Fitting a helical minibinder to a WXG100 protein

A long strip of hydrophobic side chains, interspersed with arginines and glutamines, poses a mixed chemical problem. Covering oily surface releases water, but covering a polar group takes away partners that may need replacing. The site here belongs to a WXG100 family type VII secretion target from Actinomycetes, and the binder is a 91-residue minibinder that meets it with two helices.

Target sequence: MITSLDATAQLALQFQAQQLRIIGERLSYVRALLPLESIDWRGPAQQRFEEGVLEIHRDLARTRALIERIESRTMNAASQMSARVG

Starting design: SEEEKEEMRREIRIIEELIEEIRETMELIRNVKESIQKLRDEEVDPGDEDDRPVVEALEEAKANLEKLLDGLANAIELLLKQKEELKKALA

Folding the sequences together gives this model.
């Protein structure tokens, strides 16, 4: 039973790490959807819009960095549990 | 054995830390979703045909962020189930 629970924990953590990797890739896709590359600057209203998009870009990049860190910690934990399961 | 119980306690602590970090990340994603909505509401005219591709991009970005929040919520739920199984094994 305890060995089975350790194997279940290992598999759950491996699955979560895989999901976190997919989530990180999706964040990059969302960032690419945002209209950062405005072709024409047309005055103060467009400048405020572009500044807002740039802020969102930075926040998405920071969010992805956090997801990558969590992914790494999850993979390390799964590897430690895998070694105990044997 | 006491060694197995201590390892399960360590596993529970790791799971708790992962859940907390995921919750913090979800809050950041919610804040980005709000920022996108605010940008759409305040800086884009949905009736202006020149703004139509921008509106579509912002809505697609929000929809993808909603899917990411769902995925992270599912990750937390799975981790909570694993934590409960470990706690039952310790009892």

All structures and binding outcomes below are computer predictions, ranked by a model's score for the interface, and none is measured. Each variant is made from the running best and compared with it, and mutations are always in the binder.

1. Glu11 to Phe decreases predicted affinity. In the first helix, the glutamate rests against the target's Met81 and forms a salt bridge with its Arg84, although it also lies near the like-charged Asp6. With phenylalanine, the model cannot place the binder reliably. A bulky ring may be ill suited to such charged surroundings.

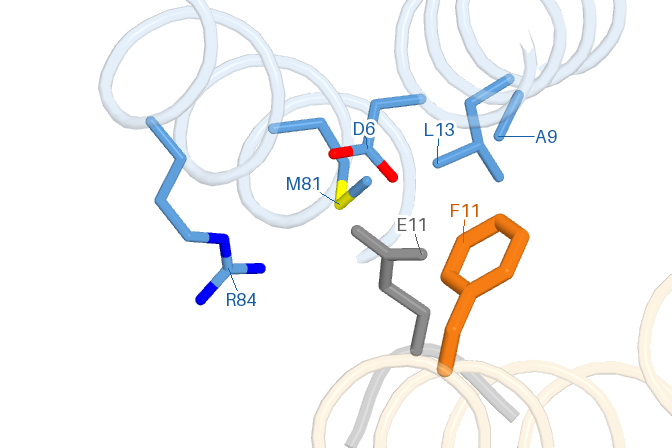
Glu11 to Phe, with the old side chain gray, the new one orange, and target residues including Asp6, Met81 and Arg84 blue. Here and below, any dashes link polar atoms that lie close in one sampled model; the text goes by what most predictions agree on, which may be fewer bonds.

2. Glu17 to Asp leaves the modelled interface about as good as before, and the starting design stays. The shorter acid still reaches from the first helix to the target's Arg73. Binder Glu11 loses its salt bridge to target Arg84, which suggests that this pairing is not essential.

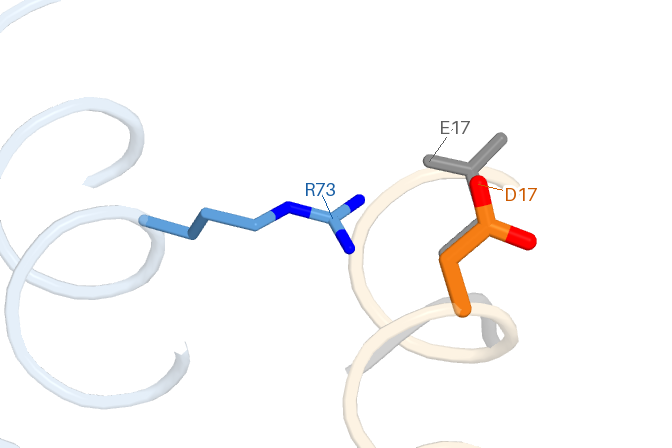
Glu17 to Asp beside the target's Arg73.

3. With Val32 to Asp, the design is less likely to bind, by the model. Valine sits on the first helix against the target's Leu60, while the aspartate variant has no dependable bound arrangement. The probable cost is stripping water from a charge to set it against a hydrocarbon.

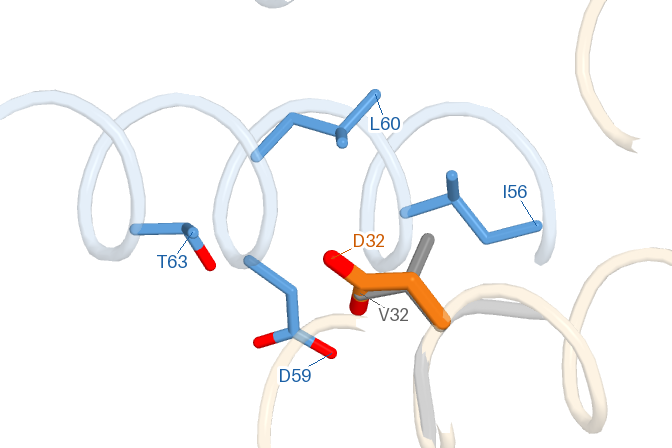
Val32 to Asp, laid onto the earlier design's pose, with target Ile56, Asp59, Leu60 and Thr63.

4. Glu43 to Asn improves the modelled interface and becomes the running best. At the end of the first helix, glutamate touches the target's Phe49 and pairs with its Arg48, whereas asparagine keeps only Phe49. Binder Val44 also leaves that ring, and binder Lys67 approaches the like-charged target Arg26. These contacts do not explain the gain.

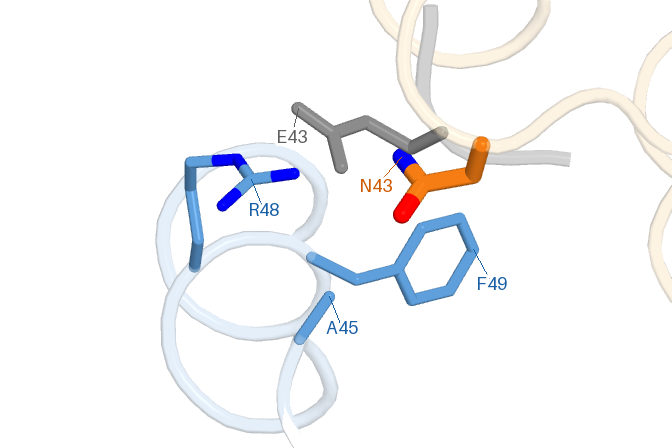
Glu43 to Asn near the target's Ala45, Arg48 and Phe49.

5. Glu7 to Ile together with Leu79 to Ile makes little difference to predicted affinity, and neither is kept. Position 7 still leans on the target's Arg84 but gives up the salt bridge, and position 79, in the second helix, still meets target Gln16. Elsewhere, binder Leu18 gains contact with target Thr74 while binder Leu28 leaves target Arg62 and Thr63, so gains and losses may cancel.

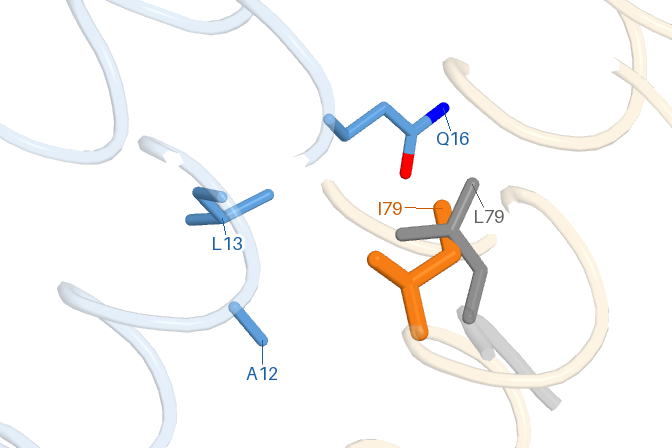
Leu79 to Ile with the target's Ala12, Leu13 and Gln16.

6. On changing Glu60 to Trp, the modelled interface deteriorates sharply. This second-helix glutamate hydrogen bonds to the target's Tyr29 and lies against its Leu33. The tryptophan variant yields no trustworthy complex, perhaps because the large indole needs more room and cannot accept a hydrogen bond as a carboxylate does.

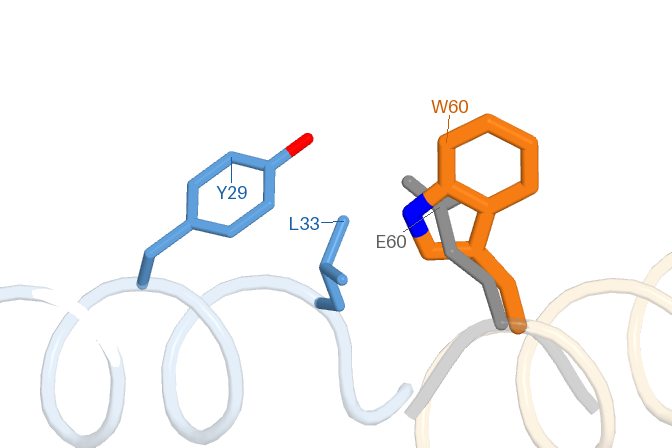
Glu60 to Trp next to target Tyr29 and Leu33.

7. The variant combining Ile29 to Arg and Leu86 to Met is inferior by the score. Isoleucine in the first helix sits against the target's Thr63, but arginine finds no lasting partner. Methionine, late in the second helix, only grazes target Leu5, where leucine had no stable contact. Lost packing is a plausible cause, since binder Leu72 also leaves target Ile67, but the mutations cannot be judged separately.

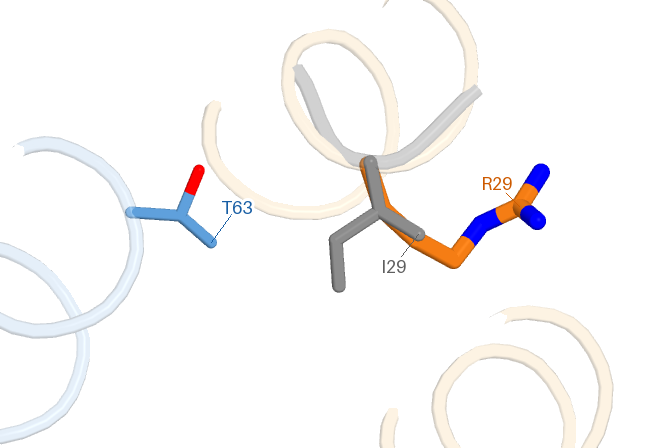
Ile29 to Arg opposite the target's Thr63.

8. Leu78 to Glu with Leu79 to Ala brings a large decrease in predicted affinity. These neighbouring leucines in the second helix cover the target's Phe15 and Gln16, respectively. Glutamate holds no steady contact, and alanine scarcely reaches Gln16. Binder Asn64 also loses a hydrogen bond to target Arg26. Removing so much nonpolar surface may loosen the helix, though each mutation's share is unknown.

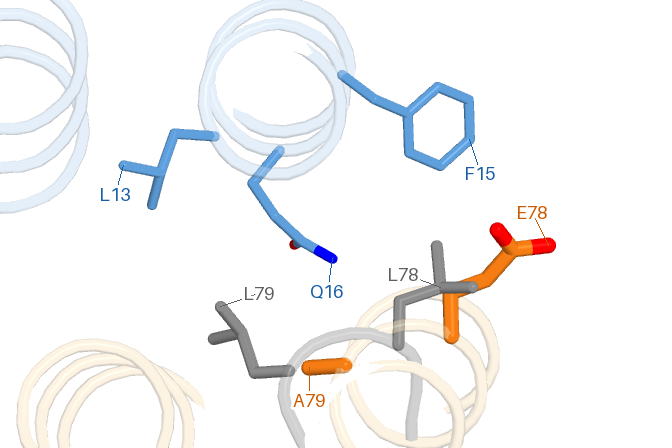
Leu78 to Glu and Leu79 to Ala, with target Leu13, Phe15 and Gln16.

9. Gln82 to Phe makes binding less likely, by the model. Glutamine, toward the end of the second helix, touches the target's Ala9, and the ring reaches both Ala9 and Ala12. Binder Val44 even regains target Phe49. The added contacts do not account for the result, a reminder that touching more residues need not mean a better fit.

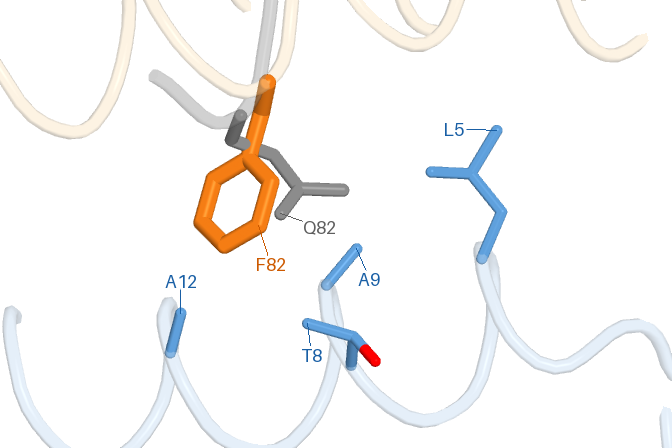
Gln82 to Phe among the target's Leu5, Thr8, Ala9 and Ala12.

10. Pairing Glu21 to Met with Leu72 to Tyr gives a variant that is far inferior by the score. Glu21 in the first helix forms salt bridges with the target's Arg69 and Arg73, while Leu72 in the second nestles against the target's Ile23 and Ile67. The model finds no convincing placement afterward. Lost charge pairing, a crowded hydrophobic patch or both could be responsible.

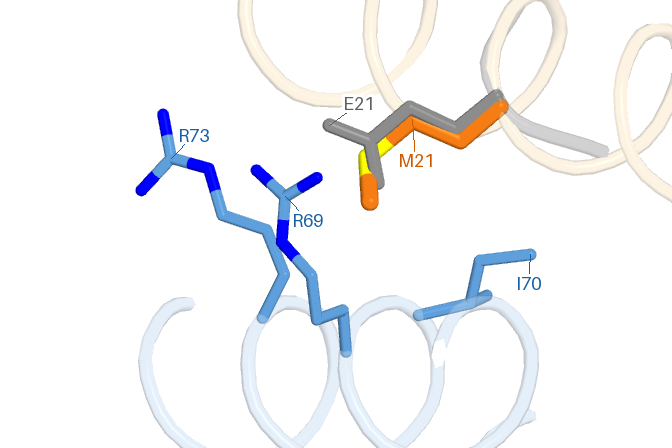
Glu21 to Met facing target Arg69, Ile70 and Arg73.

11. With Ser35 to Phe and Gln82 to Val, predicted affinity decreases steeply. The small serine lies against the target's Ile56 and the glutamine against its Ala9, and the variant's position is too uncertain to read new contacts. Phenylalanine may be too large here, and valine is less comfortable in a helix than glutamine, but neither effect is isolated.

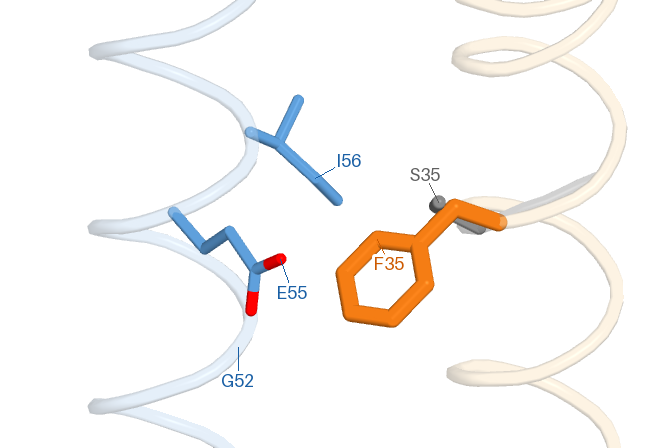
Ser35 to Phe alongside the target's Gly52, Glu55 and Ile56.

12. Val32 to Ile plus Asp51 to Gln increases predicted affinity, and both join Asn43 in the running best. Isoleucine keeps the target's Leu60 and extends to its Asp59. In the second helix, glutamine settles against target Trp41, which aspartate only brushed. Binder Leu79 slips off target Gln16. Both longer side chains plausibly fill space at the interface, so the credit belongs to the pair.

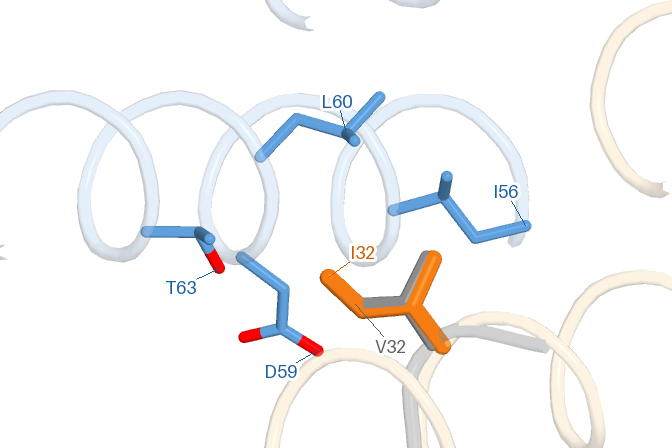
Val32 to Ile with target Ile56, Asp59, Leu60 and Thr63.

13. Leu68 to Ile is roughly level by the score and is not carried forward. Either isomer reaches from the second helix to the target's Ile23, Arg26 and Leu27. Some contacts appear elsewhere, including binder Lys67 against target Arg26, without evident benefit. This patch seems to accept either branching pattern in a hydrophobic side chain of this size.

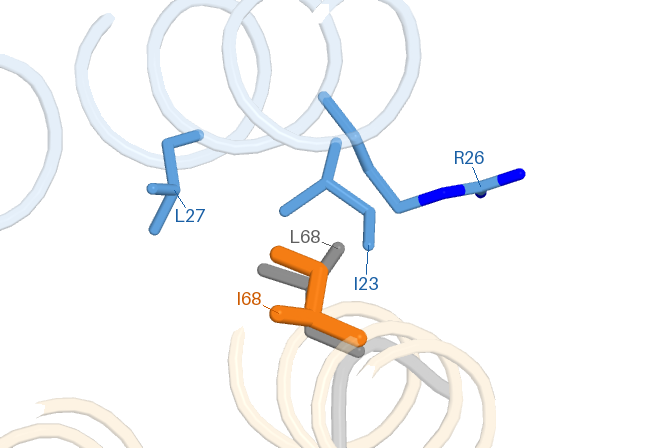
Leu68 to Ile against the target's Ile23, Arg26 and Leu27.

14. After Leu39 to Asp, the design is much less likely to bind, by the model. Leucine, late in the first helix, covers the target's Phe49 and Gly52, and with aspartate no reliable complex emerges. An aromatic ring and a glycine offer little to compensate a buried charge, so the likely explanation echoes that for aspartate at binder position 32.

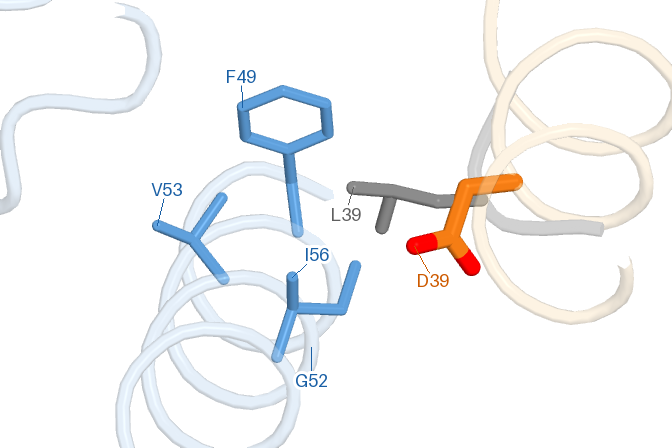
Leu39 to Asp, laid onto the earlier design's pose, with target Phe49, Gly52, Val53 and Ile56.

15. Glu21 to Gln causes the modelled interface to deteriorate. Glutamine preserves the packing against the target's Ile70 and Arg73, but the salt bridges to Arg69 and Arg73 give way to a hydrogen bond with Arg73. Binder Leu28 also loses target Thr63. Because the two side chains are so close in shape, the comparison suggests that the negative charge itself matters.

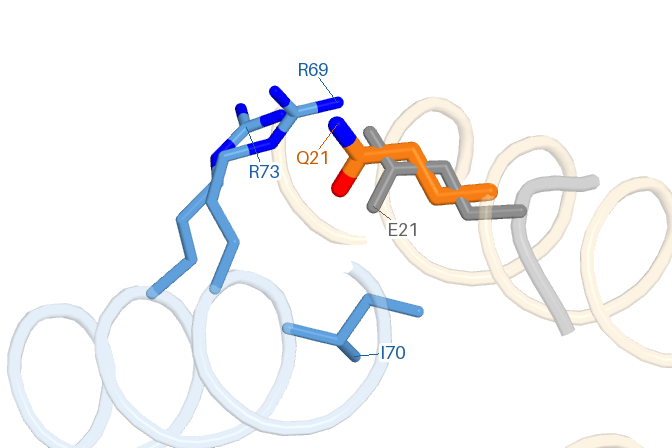
Glu21 to Gln beside target Arg69, Ile70 and Arg73.

16. Leu18 to Tyr greatly decreases predicted affinity. This first-helix leucine only skims the target's Ile70, Arg73 and Thr74, whereas tyrosine presses on the latter two and hydrogen bonds to the backbone of Arg73. However, binder Ile22 loses target Ile70, and binder Leu72 loses target Ile67. The larger ring may gain its own contacts by propping the surrounding interface apart.

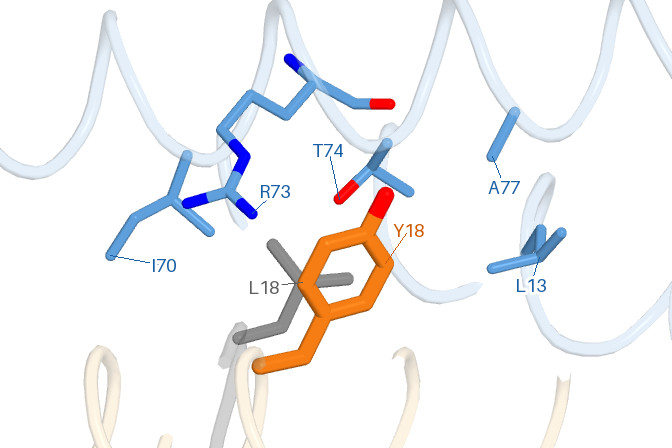
Leu18 to Tyr amid target residues including Ile70, Arg73 and Thr74.

17. Ala75 to Gln is superior by the score and is kept. Alanine in the second helix hardly reaches the target's Gln16. Glutamine lies against both Gln16 and Leu20 of the target and hydrogen bonds to the side chain and backbone of Gln16. Binder Leu79 returns to that same residue, and binder Gln82 trades target Ala9 for a hydrogen bond to it. The gain plausibly comes from this polar network and the packing around it.

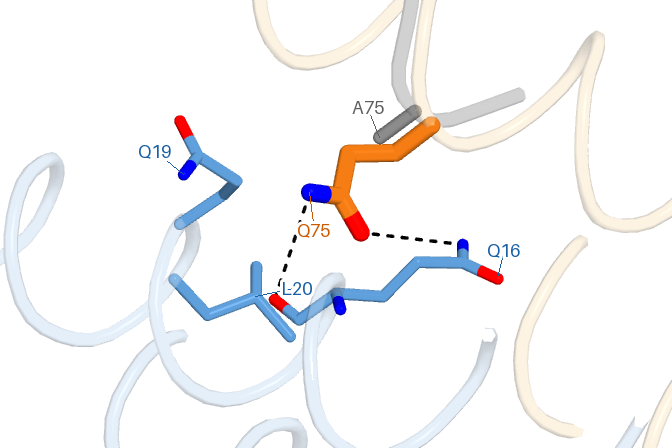
Ala75 to Gln near the target's Gln16, Gln19 and Leu20.

The best design overall carries Val32 to Ile, Glu43 to Asn, Asp51 to Gln and Ala75 to Gln. It is far superior to the start by the score, and its interface is predicted with confidence.

Final design: SEEEKEEMRREIRIIEELIEEIRETMELIRNIKESIQKLRDENVDPGDEDQRPVVEALEEAKANLEKLLDGLANQIELLLKQKEELKKALA

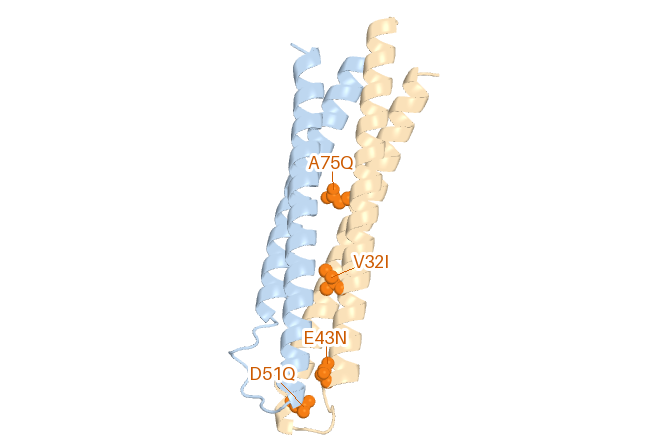
The final complex, with the target pale blue, the binder pale orange and side chains that differ from the start as orange spheres.

Against this target, the predictions favor a continuous stripe of medium-sized aliphatic side chains. On the binder's first helix, Ile22, Ile29, Ile32, Ile36 and Leu39 follow the target from Ile70 to Phe49. On its second, Leu65, Leu68 and Leu72 cover target Val30, Leu27 and Ile23, with binder Leu78 and Leu79 extending the stripe to target Gln16.

Around that stripe, they favor matched polar partners: an acid at binder position 21 for target Arg69 and Arg73, glutamate at 60 for target Tyr29, and glutamines at 75 and 82 for target Gln16. Neutral amides at binder positions 43 and 51 sit by target Phe49 and Trp41, although the first gain is unexplained and the second is shared with Ile32.

The changes to avoid, by the model, are acids at the hydrophobic binder positions 32 and 39, the joint loss of the leucines at 78 and 79, and aromatic rings at 11, 18, 60 or 82. Rings at 35 and 72 are also suspect, though each is seen only alongside another mutation.